# A nanobody against S-adenosylmethionine decarboxylase

The surface this nanobody covers on S-adenosylmethionine decarboxylase from Cyanophyceae is largely helical, with a strand along one edge. It mixes nonpolar side chains with amides and acidic groups.

Target sequence: MNIYQCNLSKVRSRDRIVTFLNRLCSEILDMKMYGEPLLERFGQNRPINTGYTIVQLVETSSIVAHFSELNNSVYLEIFSCKPYDPNIVSDFCCNYFEAETVEQYFLERK

Starting nanobody: QVQLVESGGGLVQAGDSLRLSCAASGRPLGNDLLGWFRQALGKEREFVAVIRWKVGITYYTDSVKGRFTISRDNAKNTVYLQMNSLKPEDTAVYYCARAGPEGLVFNFTPENVDYWGQGTQVTVSS

The predicted pose of the binder on its target:
């Protein structure tokens, strides 16, 4: 999932990204987080690439997201063995980051 | 102030299609939820479909998935419900509903709705 024209104050904020992850896991996915998220801000030497990256293990699954500060965009992947509704996830993400547009990609693996 | 005006209801036969319209007026739609509920005789209002106005994300009740499509026309401030393969069980008064931006599509309930339309009757005969 890609969301665009987000609220930059949320996209560049460590605390607001952590809040987003907690709400996504508990309220939206109902997936238990395993351990602390890997959360780092990269790309300071190339402004186009500046932003946070997060990797969170959840029980039998993973959440990976990239936050572009220059583009006001979020690139989110959920790799899950547990079923989830991609429309619910996309609505939450767009609402949280106040996005204007969304591109949704959902692949069911059997 | 805020008004929701439904149209497009009627009497049809099973297997037919029908398109409902809901024109919204008053304050701008923004990031509001717009959608449809229905109430069959002797039953409570039930959720049918919802769209997040700003981004166009949709959500449906299970019984209409694959048959009904909610869509929007930004220029007309209008939401549509295209109802295909209609069944007698779809017979109800259909209500347009509007809720503020704080709600989520999966939790669009009568208790969370801020504004209702007056309803339009859809009757599907066998």
């Amino acid at each position: 999932m890609n969301i665009y024209q987000c609220n930059l104050s949320k996209v560049r904020s460590r605390d607001r990204i952590v809040t987003f992850l907690n709400r996504l896991c508990s309220e939206i996915l109902d997936m238990k987080m395993y351990g602390e998220p890997l959360l780092e801000r990269f790309g300071q030497n190339r402004p186009i690439n500046t932003g946070y990256t997060i990797v969170q293990l959840v029980e039998t699954s993973s959440i990976v997201a990239h936050f572009s500060e220059l583009n006001n965009s979020v690139y989110l992947e959920i790799f899950s063995c547990k079923p989830y509704d991609p429309n619910i996830v996309s609505d939450f993400c767009c609402n949280y980051f106040e996005a204007e547009t969304v591109e949704q990609y959902f692949l069911e693996r059997k | 102030q805020v008004q929701l005006v439904e149209s497009g209801g009627g009497l049809v036969q099973a297997g037919d299609s029908l398109r409902l319209s809901c024109a919204a007026s008053g304050r701008p739609l923004g990031n509001d939820l717009l959608g449809w509920f229905r109430q069959a005789l002797g039953k409570e209002r039930e959720f049918v479909a919802v769209i997040r106005w700003k981004v166009g994300i949709t959500y449906y009740t299970d019984s209409v998935k694959g048959r009904f499509t909610i869509s929007r026309d930004n220029a007309k401030n209008t939401v549509y419900l295209q109802m295909n393969s209609l069944k007698p069980e779809d017979t109800a008064v259909y209500y347009c509903a509007r809720a503020g931006p704080e709600g989520l599509v999966f939790n669009f309930t009568p208790e969370n709705v801020d504004y209702w339309g007056q309803g339009t009757q859809v009757t599907v005969s066998s």

Residues are numbered sequentially along each chain, without an antibody numbering scheme. All structures and outcomes here are computed, so every statement about binding is a prediction and not a measurement.

In the starting model, the binder's CDR2 forms salt bridges from R52 to target D91 and from K54 to target E100, while V55, I57 and Y59 rest against the surface nearby. CDR3 meets target I28, I88, D91, F92 and N95, and N31 of CDR1 hydrogen-bonds to target N95. Each mutant is made from, and compared with, the reference: the best design so far, beginning with this one.

## 1. R52L

Replacing binder R52 with leucine makes the modelled interaction much weaker. The arginine in the reference forms a salt bridge with target D91, whereas the mutant cannot be placed reliably on the target at all. Leucine offers the carboxylate neither a charge nor a hydrogen bond, which probably explains the loss. R52 stays.

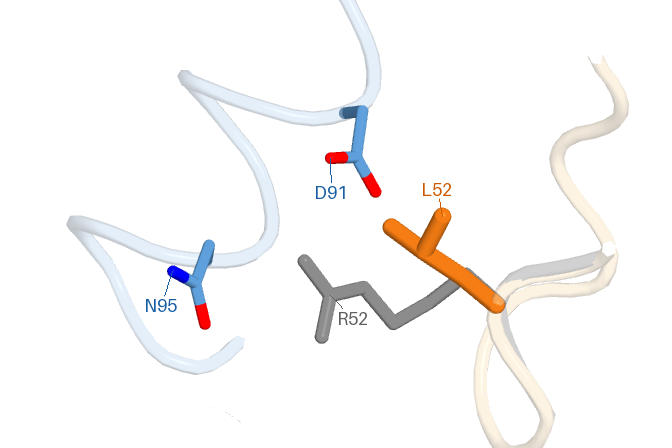
R52L laid onto the reference pose near target D91 and N95, with the old side chain gray, the new one orange and target residues blue. Each close-up shows one of several predicted models, with close polar atoms joined by dashes; only those that persist from model to model count as bonds in the text.

## 2. G103I

G103I, in CDR3, is expected to help. The glycine only grazes target N95, and the isoleucine makes no lasting contact of its own. Its neighbours change instead: binder L104 now lies against target N95 and binder V105 against target I88, although the backbone hydrogen bond from binder T58 to target N87 is lost. A branched residue allows fewer backbone conformations than glycine and may hold the loop in a better shape. This mutant becomes the reference.

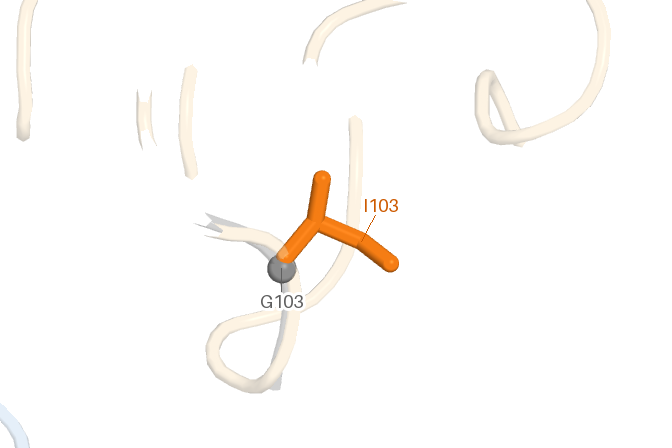
The G103I replacement, with no target residue near enough to be drawn.

## 3. R52A

With alanine at binder position 52, the modelled interaction gets weaker. The salt bridge to target D91 dwindles to a marginal contact. Binder K54 also loses its bridge to target E100, and binder V105 leaves target I88, while the T58 backbone bond returns. A methyl group cannot pair with an acid, and removing the arginine seems to disturb other contacts too. The reference is unchanged.

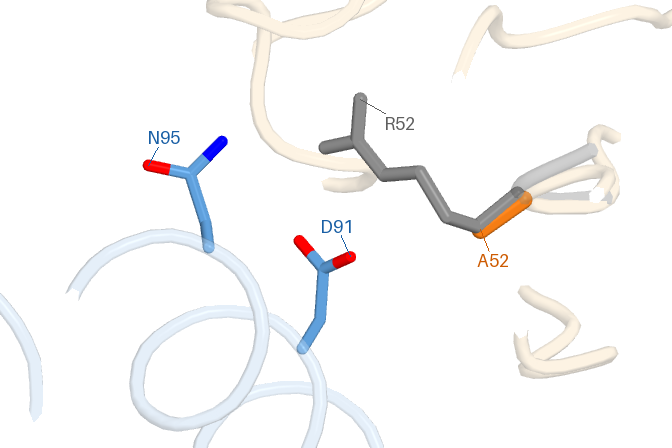
R52A beside target D91 and N95.

## 4. V105A

Shortening binder V105 to alanine is expected to hurt. Alanine keeps the backbone hydrogen bond to target D91 and still lies against that residue, but no longer reaches target I88. The lost nonpolar contact is the likely cost, and regaining the binder's T58 backbone bond does not cover it. Valine is retained.

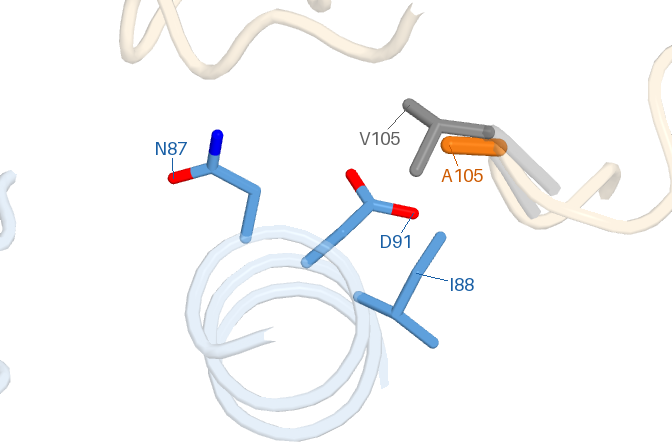
V105A with target N87, I88 and D91.

## 5. I57T

The CDR2 replacement I57T greatly weakens the modelled interaction. Isoleucine lies across target N87, S90 and D91. Threonine exchanges that packing for a hydrogen bond to D91, and binder V55 picks up target V102. A hydroxyl can bond just as well with water, so the new bond probably repays little of the lost surface. Even polar target residues can favor a nonpolar partner, and I57 is kept.

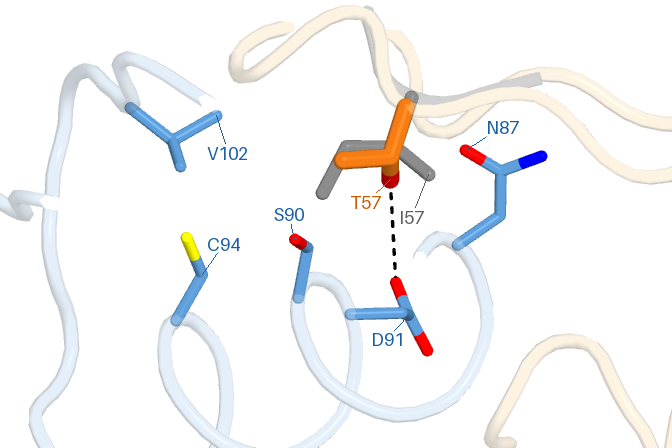
I57T among target N87, S90, D91, C94 and V102.

## 6. R52L, Y59I and L104N

Together, R52L, Y59I and L104N are expected to hurt severely. In the reference, binder R52 pairs with target D91, binder Y59 leans on target I88, and binder L104 covers target F92 and N95. The mutant has no dependable bound arrangement. R52L was very damaging alone, so the result says little about the other replacements. None is carried forward.

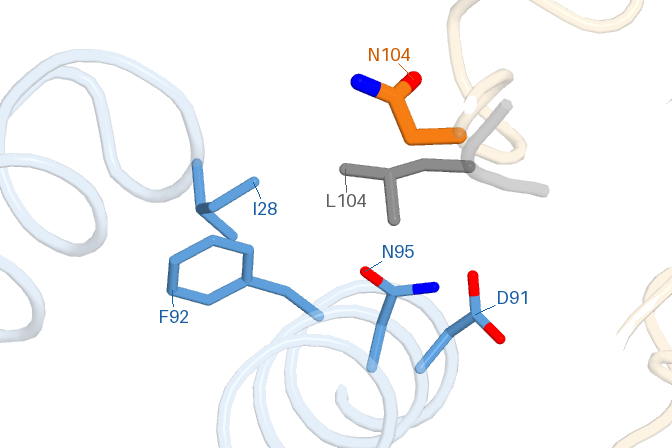
L104N laid onto the reference pose, with target I28, D91, F92 and N95.

## 7. P101L

P101L leaves the modelled interaction about as strong as before. Binder position 101 hydrogen-bonds to target N95 through its backbone, and leucine preserves that bond without adding a contact. A main-chain interaction can survive a change of side chain, as it apparently does here. The reference keeps its proline.

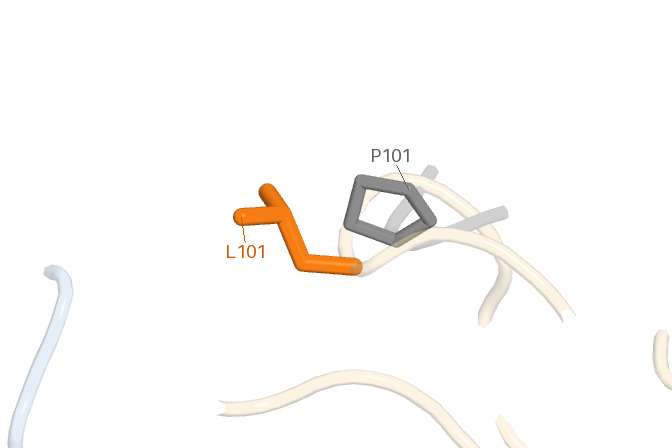
The P101L replacement, with no target residue close enough to appear.

## 8. R52E

The modelled interaction gets far weaker when binder R52 becomes glutamate. The salt bridge to target D91 is gone, and no credible placement of the nanobody emerges. The likely cause is that a negative charge now faces another negative charge, turning attraction into repulsion. Arginine remains.

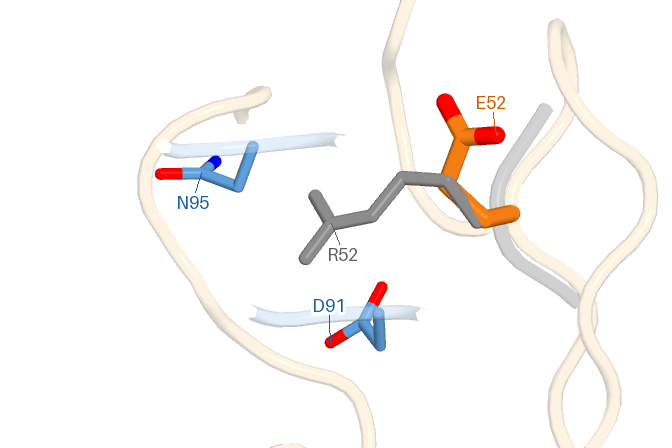
R52E near target D91 and N95.

## 9. R52N

Asparagine in place of binder R52 is expected to hurt. It hydrogen-bonds to target D91, but the salt bridge is lost. Binder V105 also slips off target I88, while the T58 backbone bond reappears. A short, neutral amide seems an incomplete substitute for arginine's charge and reach, so R52 is again retained.

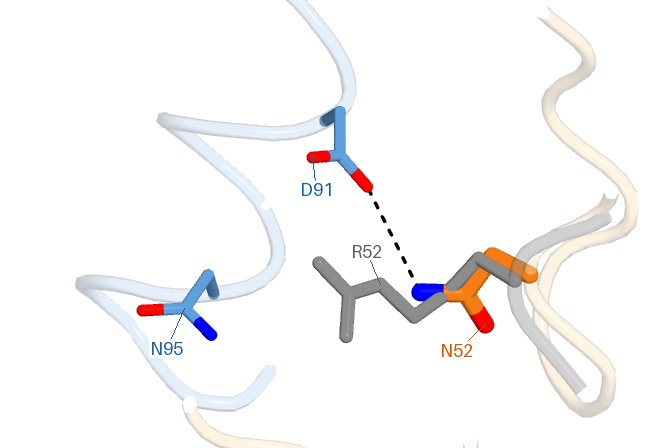
R52N alongside target D91 and N95.

## 10. V55R

V55R, in CDR2, gives a weaker modelled interaction. Valine rests against target C94. Arginine keeps that contact, extends along target E100 and hydrogen-bonds to the backbone of target A99, and the binder's T58 backbone bond returns. These gains do not explain the outcome. One possibility is the cost of partly burying a flexible, charged side chain that forms no salt bridge. The replacement is dropped.

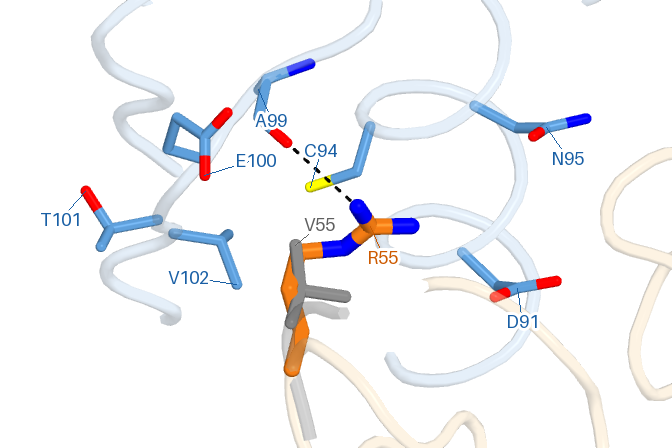
V55R with target D91, C94, N95, A99, E100, T101 and V102.

## 11. V105K

Lysine at binder position 105 is expected to hurt a great deal. The valine lies against target I88 and D91 and bonds to D91 through its backbone, but with lysine the model settles on no reliable complex. Although an acid is nearby, a long, charged side chain probably fits poorly in a space bordered by I88. The reference stands.

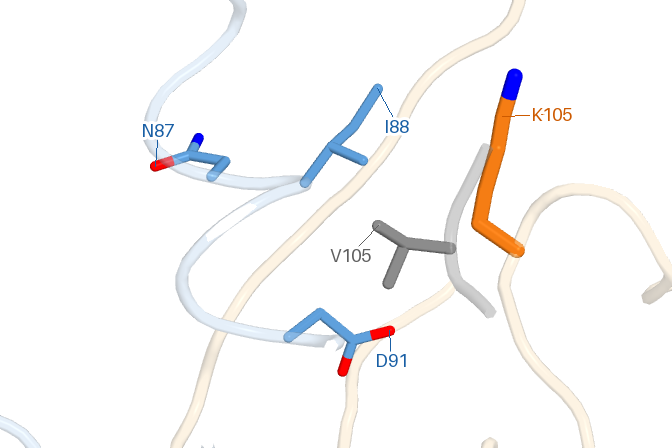
V105K near target N87, I88 and D91.

## 12. T58D

T58D makes no appreciable difference to the modelled interaction. Binder T58 has only a glancing contact with target N87 in the reference, whereas aspartate gives both a backbone hydrogen bond and a further hydrogen bond to it. These bonds may simply replace similar ones with water. Threonine stays.

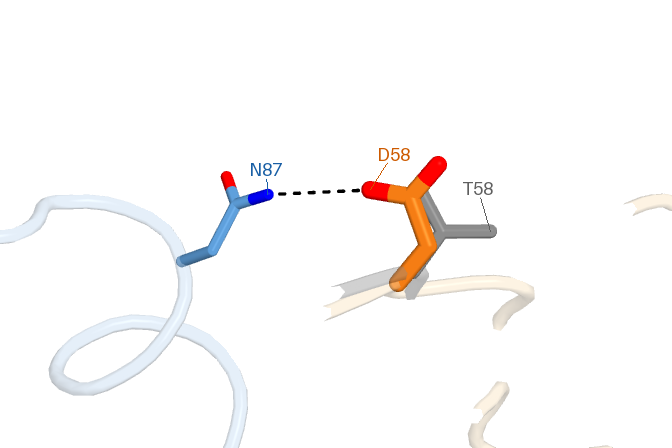
T58D next to target N87.

## 13. L104T

The modelled interaction weakens with L104T. Binder L104 covers target F92 and N95, but threonine only brushes target D91. Binder F106 also loses target I28, although the T58 backbone bond is regained. Leucine's larger nonpolar surface probably suits the aromatic ring of F92 and may help position the rest of the loop. L104 is kept.

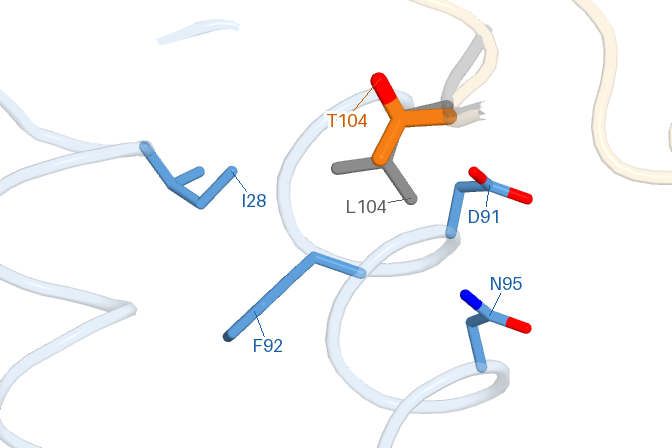
L104T with target I28, D91, F92 and N95.

## 14. V55L

Lengthening binder V55 to leucine makes the modelled interaction stronger. Leucine keeps the contact with target C94 and reaches E100 and T101 on the target's strand. The binder's T58 backbone bond returns too, but it also did so in several weaker mutants. Arginine reached E100 without helping, so the benefit probably comes from added packing by an uncharged side chain. This mutant, carrying G103I and V55L, is the new reference.

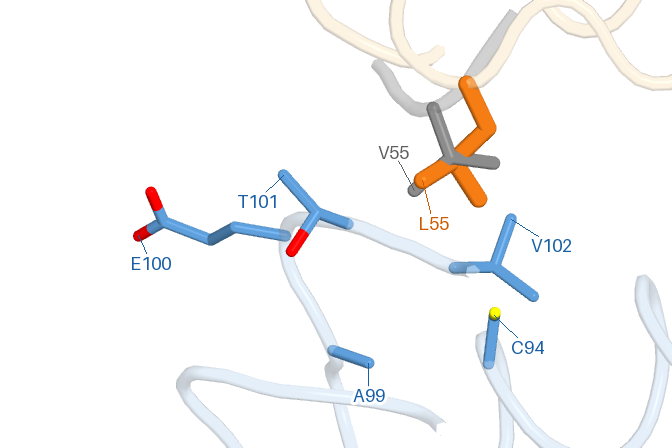
V55L beside target C94, A99, E100, T101 and V102.

## 15. T58Y

Tyrosine at binder position 58 is expected neither to help nor to hurt. The backbone hydrogen bond to target N87 persists, and the ring adds no contact. As with aspartate, the identity of this side chain seems to matter little. The reference is unchanged.

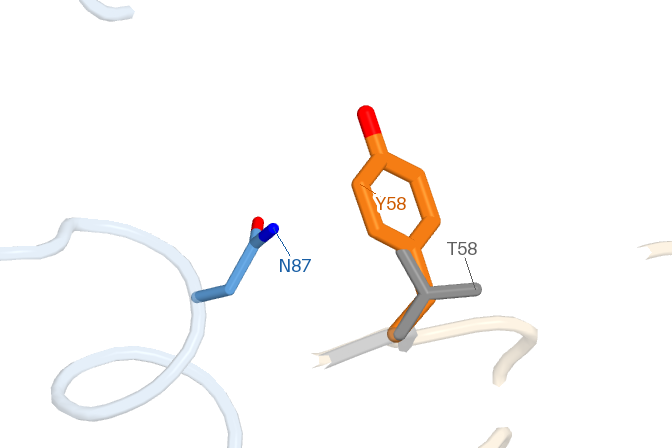
T58Y next to target N87.

## 16. T58S, L104N and V105E

Combining T58S, L104N and V105E makes the modelled interaction much weaker. In the reference, binder T58 bonds to target N87, binder L104 covers target D91, F92 and N95, and binder V105 meets target I88 and D91. No trustworthy arrangement is found for the mutant. Earlier results make the CDR3 replacements the likelier causes, since both remove nonpolar side chains and glutamate brings an acid near D91, but their shares cannot be separated. All are discarded.

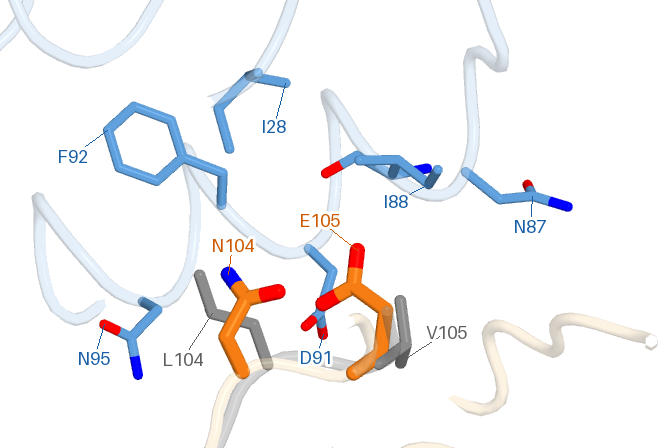
L104N and V105E laid onto the reference pose, with target I28, N87, I88, D91, F92 and N95.

## 17. T58R, V105I and F106L

The combination of T58R, V105I and F106L is expected to help. Binder R58 keeps the backbone bond to target N87. Binder I105 retains valine's contacts with target I88 and D91, including the backbone bond, and binder L106 stays against target I88 but gives up phenylalanine's contact with target I28. The contacts do not account for the gain. The nonpolar side chains may fit more closely around I88, but no single replacement can be credited. All are carried forward.

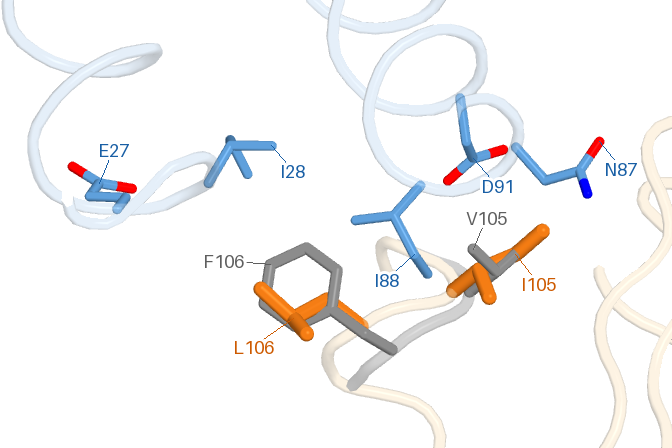
V105I and F106L with target E27, I28, N87, I88 and D91.

## The resulting design

The best design carries V55L, T58R, G103I, V105I and F106L. Its modelled interaction is far stronger than that of the starting nanobody, and its interface is predicted with confidence.

Final nanobody: QVQLVESGGGLVQAGDSLRLSCAASGRPLGNDLLGWFRQALGKEREFVAVIRWKLGIRYYTDSVKGRFTISRDNAKNTVYLQMNSLKPEDTAVYYCARAGPEILILNFTPENVDYWGQGTQVTVSS

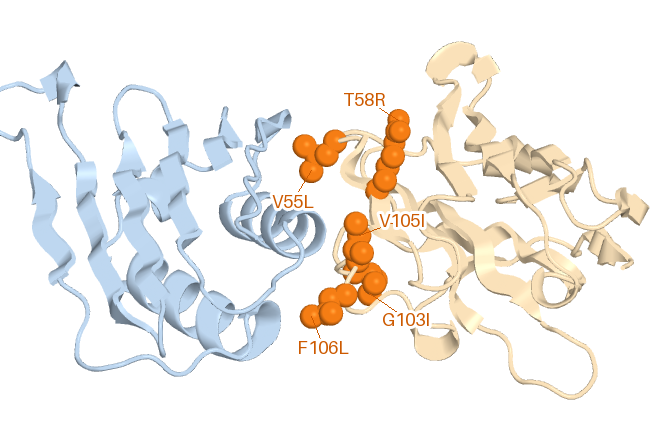
The whole final complex, with the target pale blue, the binder pale orange and side chains that differ from the start shown as orange spheres.

## What this target wants from a binder

The predictions favor a charged anchor surrounded by nonpolar packing. The anchor is binder R52, paired with target D91. Leucine, alanine, glutamate and asparagine are all expected to do worse there.

In CDR2, the models favor isoleucine at binder position 57, across target N87, S90, D91 and V102, and leucine at 55, against target C94, E100 and T101. Binder Y59 lies against target D85 and I88, but is never tested alone. In CDR3, they favor leucine at 104, over target F92 and N95, and valine or isoleucine at 105, against target I88 and D91, with leucine at 106 accepted as part of a combination. Isoleucine at binder position 103 is preferred to glycine, perhaps for shaping the loop. Binder positions 58 and 101 bond through their backbones and tolerate the single replacements tried.

The changes to avoid, according to these predictions, are losing the partner charge for target D91, putting smaller or more polar side chains at binder positions 57, 104 or 105, and introducing a long basic side chain at 55 or 105. An extra hydrogen bond is not, by itself, a reason to expect stronger binding to this surface.